User: How does a small protein grip a site that mixes exposed strand backbone with greasy helix and loop side chains? The target is a putative acetyltransferase from Prochlorococcus marinus, and the binder is a 63-residue minibinder.

Target sequence: MKNFKIITHAQGAPGLRIFGIGPNFMPTQGLKKLQELFNNNAFWAQKRTQGDIKVMLANSQVIVTAWENEKLIGFGRATTDKCFRATLWDVIVSNEFRNKGIGKKLLIEIMNSKSINNVEKVYLFSTKSVDFYKSMGFNSTVPQQPLVRNIEKMSIRNRK

Starting binder: MSKTYRVRLRARVYEDDDDDEPEDEYPWEDRVITDDDDPEDETLTFRYDGRRVELEVQFFLEN

This is the structural model for those sequences.
Amino acid sequence: MKNFKIITHAQGAPGLRIFGIGPNFMPTQGLKKLQELFNNNAFWAQKRTQGDIKVMLANSQVIVTAWENEKLIGFGRATTDKCFRATLWDVIVSNEFRNKGIGKKLLIEIMNSKSINNVEKVYLFSTKSVDFYKSMGFNSTVPQQPLVRNIEKMSIRNRK
Amino acid sequence: MSKTYRVRLRARVYEDDDDDEPEDEYPWEDRVITDDDDPEDETLTFRYDGRRVELEVQFFLEN
């Protein structure tokens, strides 16, 4: 049997966020491990400070982690108003553990969360995993179009 | 045979080892876990930022 656990956390993941508590209910430097998971496996999520990760977790309604013993090997989160719309963010599986169904299990746990299982629509944005999400029932947002505005920390003059 | 548990966690933070009154108390946090051996309720103690934390853990079988 595979020795990994999927944990569905309470909103904001207080145990992980505040104390770094892992799958055995003891501090395990969980925030540092999450930062390393992002840095090593998520091209869009590089260089997030632990302070910013705390803010991110505190403002997420659904948080799911995957662990092999005390090693953090997967993560996913969602934000939602709990009745109409939710957005998935930062679904990540460690490169060493890809193609073992972990991403699917993370997504299933997020979609089954009481915070989002009754919303009307769940959104996400994907660069490299579109086929995976389509296989899980997601479709393109036709006729709706996603629009983006970059905020001032990146220089706006580079956009012309 | 896999079992699903709802797990409730509650942290109480104490300034000193001798204090009977917590400095801070967090509300119950629920987790859902599977594939565990038959776990038992427990209270765990650890230090965080120099303060004693008591973590109460309760398991409830769901299926």

Reply: It has to satisfy the backbone's hydrogen bonds while covering the nonpolar surface. Here the binder's third strand pairs with the target's strand around Thr8, and its sheet lies against the target's Ile18, Phe19, Ile21 and Phe25. Every structure and binding outcome here is a model's prediction, not a measurement.

User: The first step combines R31H and L55W. The binder's Arg31 touches the target's Ile7 and hydrogen-bonds to the Gly22 backbone, while Leu55, in the fifth strand, meets the target's Ile21 and Phe25. Is predicted binding better, worse or the same?

Reply: Worse, and the model cannot place the variant reliably. Histidine may be too short or tryptophan too bulky, but their effects cannot be separated. The starting design remains the current lead.

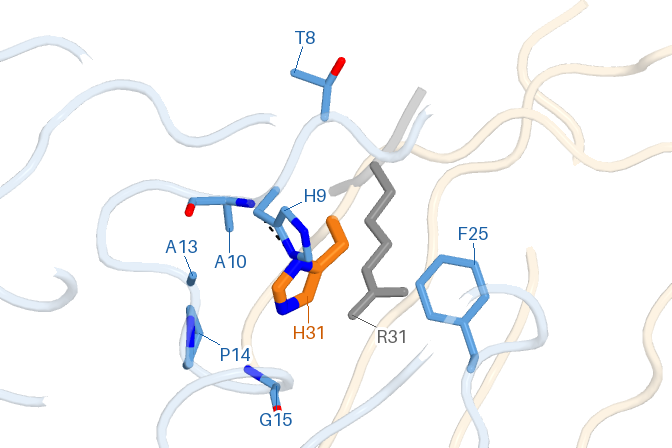
R31H near the target's His9, Ala10 and Phe25, with the old side chain gray, the new one orange and target residues blue. Each close-up shows one of several predicted models, with close polar atoms joined by dashes; only those that persist from model to model count as bonds in the text.

User: Next, L55F alone replaces that leucine against the target's Ile21 and Phe25. True or false: it would favor binding.

Reply: False; predicted binding is about the same, so leucine stays. Phe55 keeps the target's Ile21 but loses Phe25, and the binder's Phe46 loses the target's Met26. The ring seems tolerated without adding useful packing.

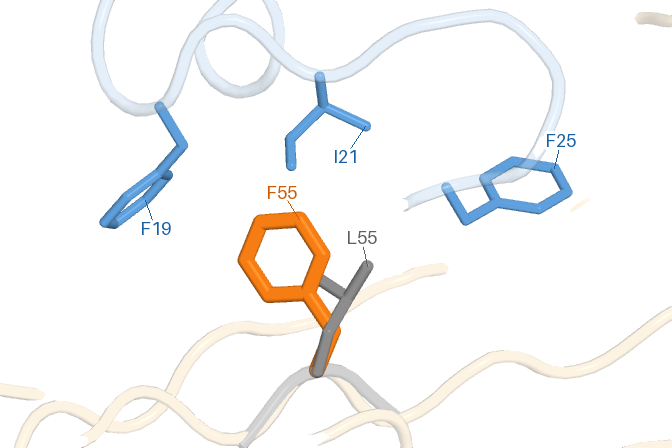
L55F with the target's Phe19, Ile21 and Phe25.

User: The binder's Phe46, in the fourth strand, nestles among the target's Phe19, Ile21, Met26 and Pro27. Characterise the effect of F46M.

Reply: Unfavorable: predicted binding suffers, with no dependable placement, and the substitution is dropped. Methionine is nonpolar too, but its flexible chain probably covers this patch less well than a flat ring.

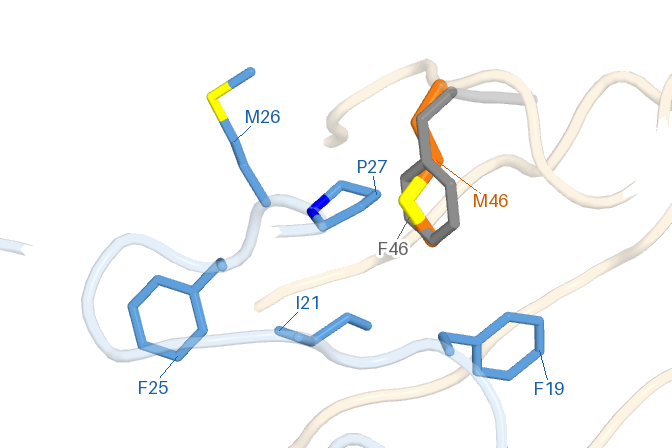
F46M with the target's Phe19, Ile21, Met26 and Pro27.

User: Now R31W comes with L44F. The binder's Arg31 contacts the target's Ile7 and Gly22, and Leu44, in the fourth strand, rests on the target's Phe25 and Met26. How does this variant fare?

Reply: It fares far better in the prediction and becomes the current lead. Trp31 reaches the target's Ile7, His9, Ile21 and Phe25, while Phe44 keeps leucine's partners. The binder's Ile33 also gains the target's Ile7, and its Asp36 gains Asn3. Broader nonpolar burial plausibly outweighs the lost hydrogen bond, though this step cannot divide the credit.

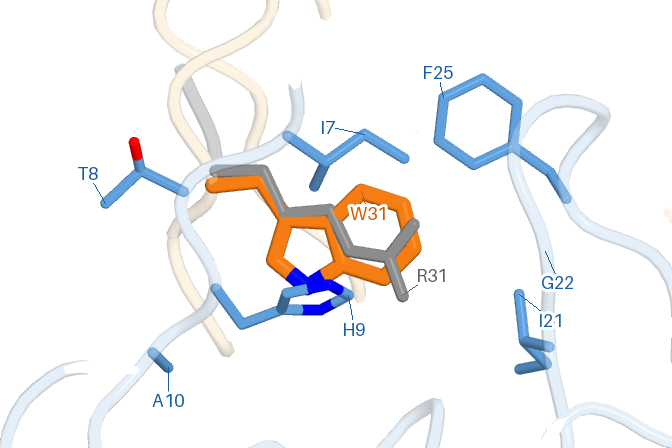
R31W with the target's Ile7, His9, Ile21 and Phe25.

User: The binder's Val32 pairs backbone to backbone with the target's Thr8, and Val57, in the fifth strand, touches the target's Phe25. Evaluate V32L with V57R.

Reply: The pair probably underperforms the current lead and is not kept. Both positions retain their contacts. Elsewhere, the binder's Val13 and Trp31 gain the target's Phe19 and Gly22, respectively, while its Asp36 loses Asn3 and its Phe46 loses Ile21. A charge beside the greasy patch may be costly, but neither substitution is isolated.

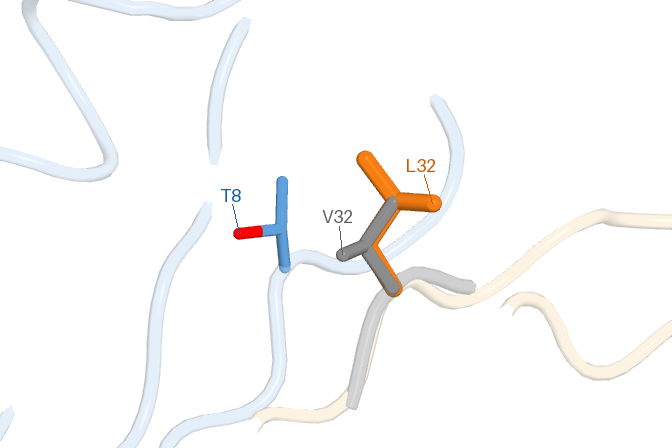
V32L beside the target's Thr8.

User: The binder's Glu29, in the third strand, lies against the target's Ala10 and Pro14 and hydrogen-bonds to the Gly15 backbone. Assess whether E29R damages binding.

Reply: It does; predicted binding suffers greatly, and no trustworthy complex emerges. Glutamate stays. Its carboxylate probably accepts a bond from a backbone NH at the start of the target's helix, which arginine's side chain cannot do.

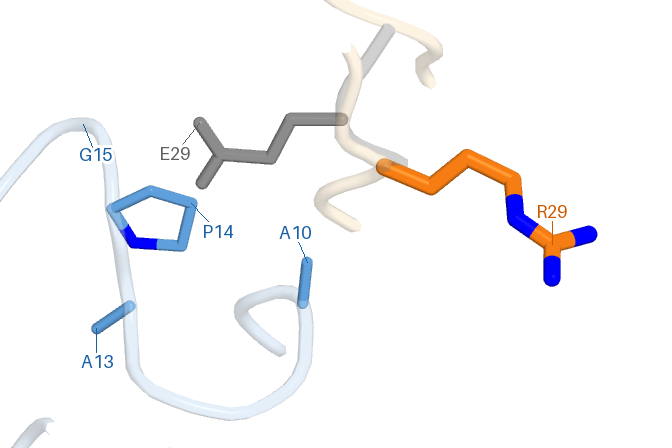
E29R with the target's Ala10, Pro14 and Gly15.

User: F46L changes the binder's ring among the target's Phe19, Ile21, Met26 and Pro27. Is it better, worse or the same?

Reply: Far worse by prediction, with the binding geometry left uncertain, so Phe46 stays. Since methionine also falls short, hydrophobicity alone seems insufficient here, and the ring's size and shape probably matter.

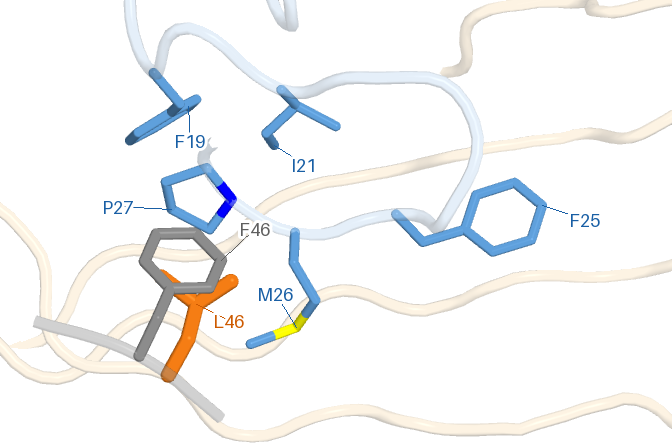
F46L with the target's Phe19, Ile21, Met26 and Pro27.

User: In the current lead, the binder's Asp35, at the end of the third strand, forms a salt bridge with the target's Lys5. True or false: D35T would favor binding.

Reply: True; predicted binding improves, making this the current lead. Thr35 rests against the target's Lys5, and the binder's Asp37 takes over the salt bridge. Threonine suits strands, so it may steady this end while a neighbor supplies the charge.

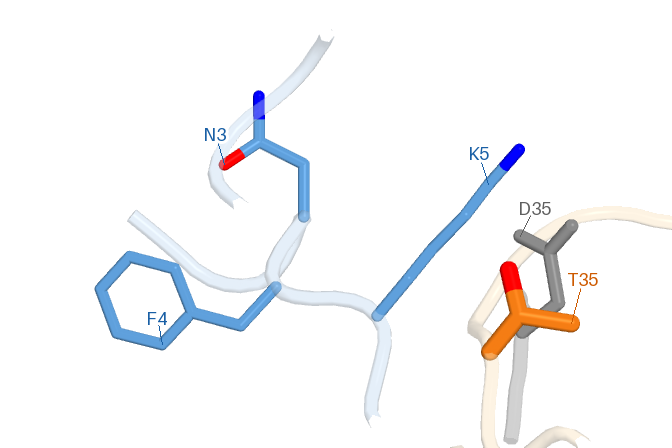
D35T with the target's Asn3, Phe4 and Lys5.

User: Characterise the effect of L55E, which replaces the binder's leucine against the target's Ile21 and Phe25.

Reply: Strongly unfavorable: predicted binding suffers, and leucine stays. Glu55 reaches the target's Phe25 but not Ile21, although the binder's Val13 gains the target's Phe19. Phenylalanine is tolerated here, so the likely cost is putting a carboxylate in nonpolar surroundings.

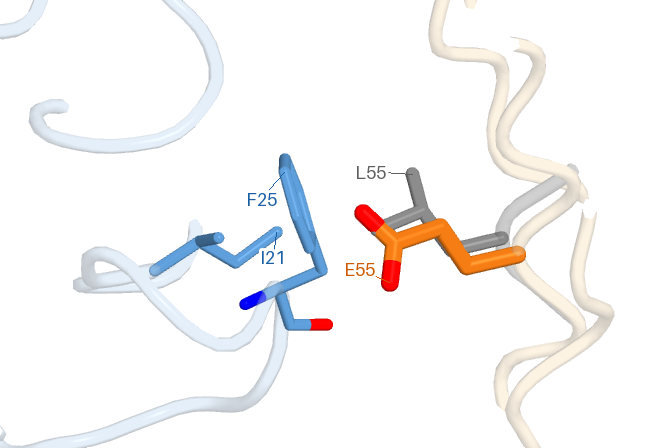
L55E with the target's Ile21 and Phe25.

User: E29V replaces the binder's glutamate that touches the target's Ala10 and Pro14 and bonds to Gly15. How does it fare?

Reply: It fares far worse in the model, which finds no convincing arrangement, and it is discarded. Valine suits a strand but, like arginine, cannot accept the hydrogen bond, which may explain both results.

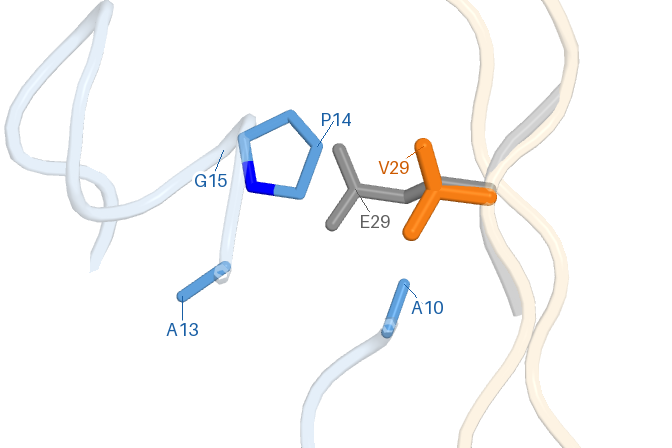
E29V laid onto the earlier design's pose, with the target's Ala10, Pro14 and Gly15.

User: The binder's Trp31 contacts the target's Ile7, His9, Ile21 and Phe25. Evaluate W31R, which restores the starting residue.

Reply: It is predicted to underperform the current lead by a wide margin, so tryptophan stays. Arg31 touches the target's Ile7 and His9 and hydrogen-bonds to the Ile21 and Gly22 backbones, and the binder's Leu9 gains the target's Phe25. However, the binder's Thr34 loses its backbone bond to the target's Ile6, and its Thr35 and Asp37 lose Lys5. With Phe44 unchanged, this isolates Trp31's value: its packing seems worth more than arginine's polar bonds.

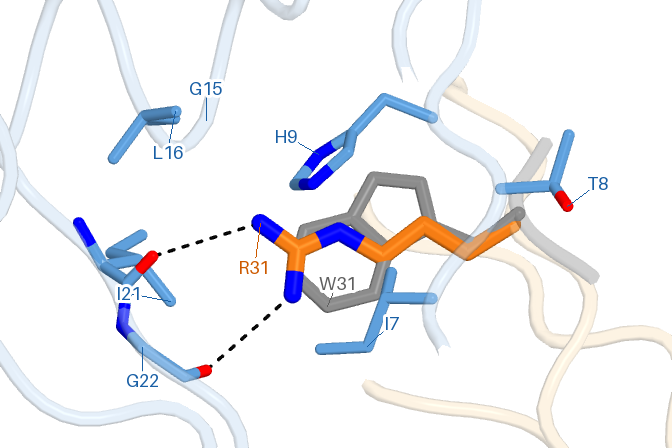
W31R with the target's Ile7, His9, Ile21 and Gly22.

User: The binder's Val32 makes a backbone hydrogen bond with the target's Thr8. Assess whether V32S damages binding.

Reply: It doesn't; predicted binding is about level, and the current lead keeps valine. Ser32 makes the same bond, as leucine does. The contact belongs to the main chain, which probably leaves the side chain some freedom.

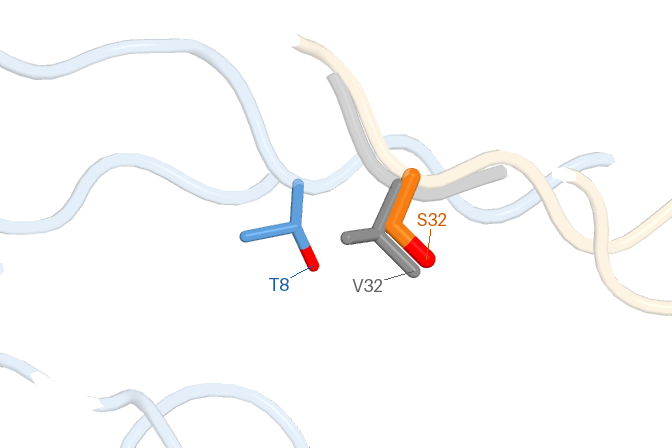
V32S beside the target's Thr8.

User: The binder's Phe59, in the fifth strand, touches the target's Phe25. Is F59K better, worse or the same?

Reply: Better, according to the prediction, and it becomes the current lead. Lys59 makes no lasting contact with the target. The binder's Leu9 gains the target's Phe25, while its Asp37 loses the bridge to Lys5. These contacts do not clearly explain the improvement.

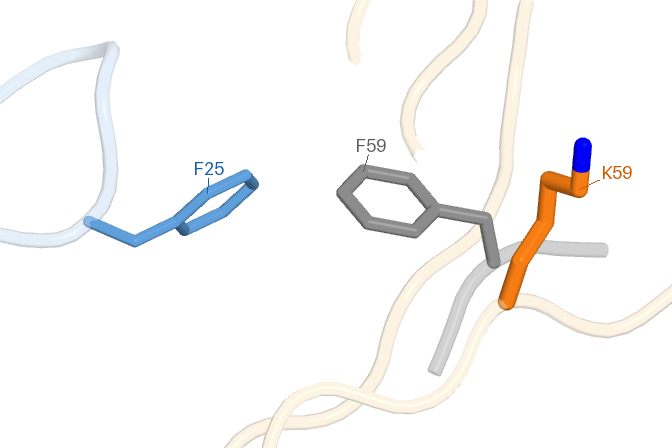
F59K with the target's Phe25.

User: E29L comes with I33K. The binder's Glu29 meets the target's Ala10, Pro14 and Gly15, and Ile33, in the third strand, sits against the target's Ile7 and Phe25. True or false: the pair would favor binding.

Reply: False; it is predicted to disfavor binding heavily, yields no reliable complex, and is dropped. Leucine removes the hydrogen-bond acceptor, and lysine brings charge to a greasy contact. Either could be responsible.

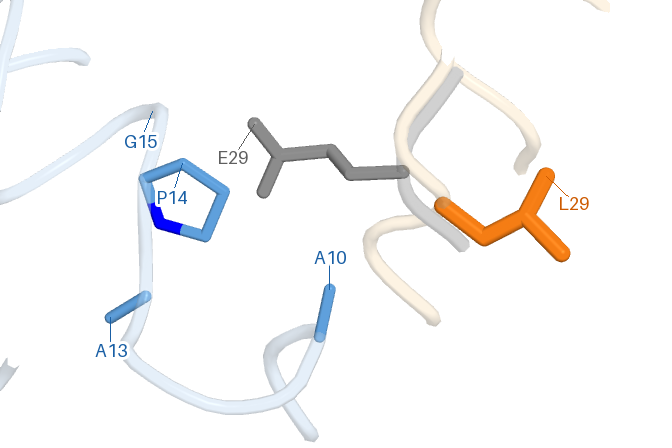
E29L with the target's Ala10, Pro14 and Gly15.

User: The binder's Thr34, in the third strand, shares a backbone hydrogen bond with the target's Ile6. Characterise the effect of T34I.

Reply: Very unfavorable: predicted binding suffers, so threonine stays. Ile34 touches the target's Lys5 and no longer bonds to Ile6. The binder's Trp28 also replaces Glu29 against the target's Ala10, Pro14 and Gly15. This suggests that the strand pairing shifts, though why is unclear.

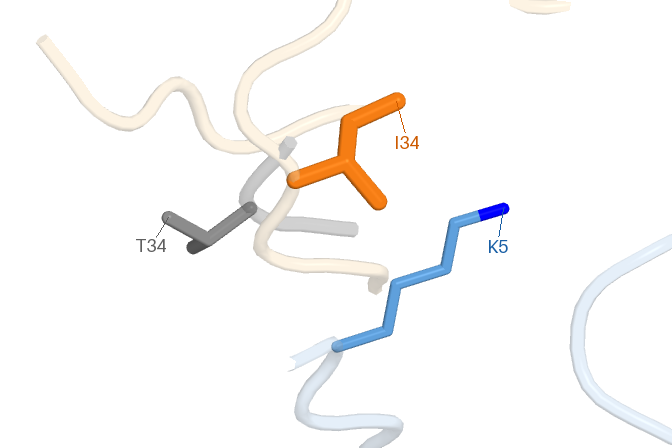
T34I with the target's Lys5, the old binder laid onto the new pose.

User: I33A changes the binder's isoleucine against the target's Ile7 and Phe25. How does it fare?

Reply: It fares far worse in the prediction and is not adopted. Ala33 only grazes the target's Ile6 and Ile7 and loses Phe25. A methyl group probably cannot fill the space between the target's strand and loop.

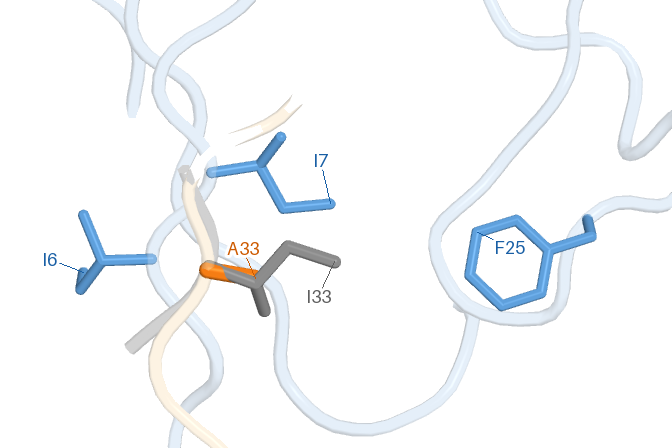
I33A with the target's Ile6, Ile7 and Phe25.

User: Evaluate W31F, at the binder position that meets the target's Ile7, His9, Ile21 and Phe25.

Reply: It is expected to underperform the current lead greatly, and its placement is uncertain. Tryptophan stays. Aromatic character alone seems insufficient; spanning these residues may take the larger indole ring.

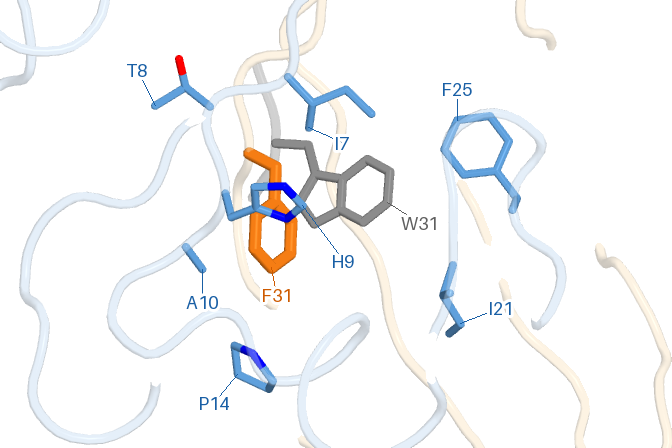
W31F laid onto the earlier design's pose, with the target's Ile7, His9, Ile21 and Phe25.

User: Which design is best overall?

Reply: The one carrying R31W, D35T, L44F and F59K. It is predicted to bind far better than the start, with a confidently modelled interface.

Final binder: MSKTYRVRLRARVYEDDDDDEPEDEYPWEDWVITTDDDPEDETFTFRYDGRRVELEVQKFLEN

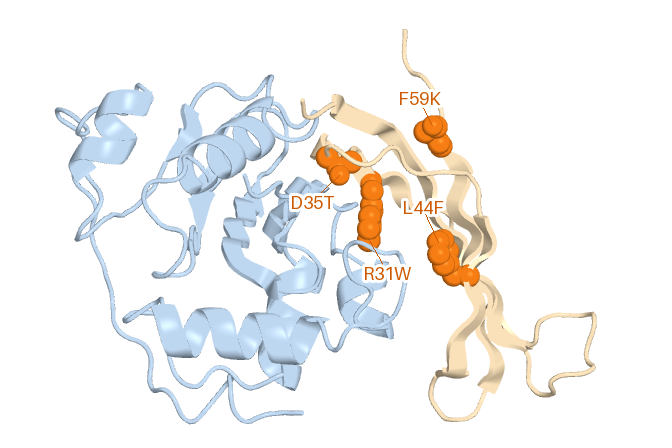
The final complex, with the target pale blue, the binder pale orange and side chains that differ from the start as orange spheres.

User: What does this target want from a binder?

Reply: The predictions favor a paired strand backed by close nonpolar packing. Binder residues 30, 32 and 34 bond through their backbones to the target's Ala10, Thr8 and Ile6. Position 32 tolerates serine, but 34 prefers threonine to isoleucine. At one end, the binder's Glu29 bonds to the target's Gly15; at the other, threonine at 35 beats aspartate beside the target's Lys5.

For packing, the predictions favor tryptophan at binder position 31, isoleucine at 33, phenylalanine at 46, and leucine or phenylalanine at 55, together covering the target's Ile7, Phe19, Ile21 and Phe25. The binder's Phe44 adds to that surface, though its separate contribution is unknown, and position 59 does better with lysine than with phenylalanine.

They disfavor arginine or valine at binder position 29, smaller side chains at 31, 33 or 46, and a negative charge at 55.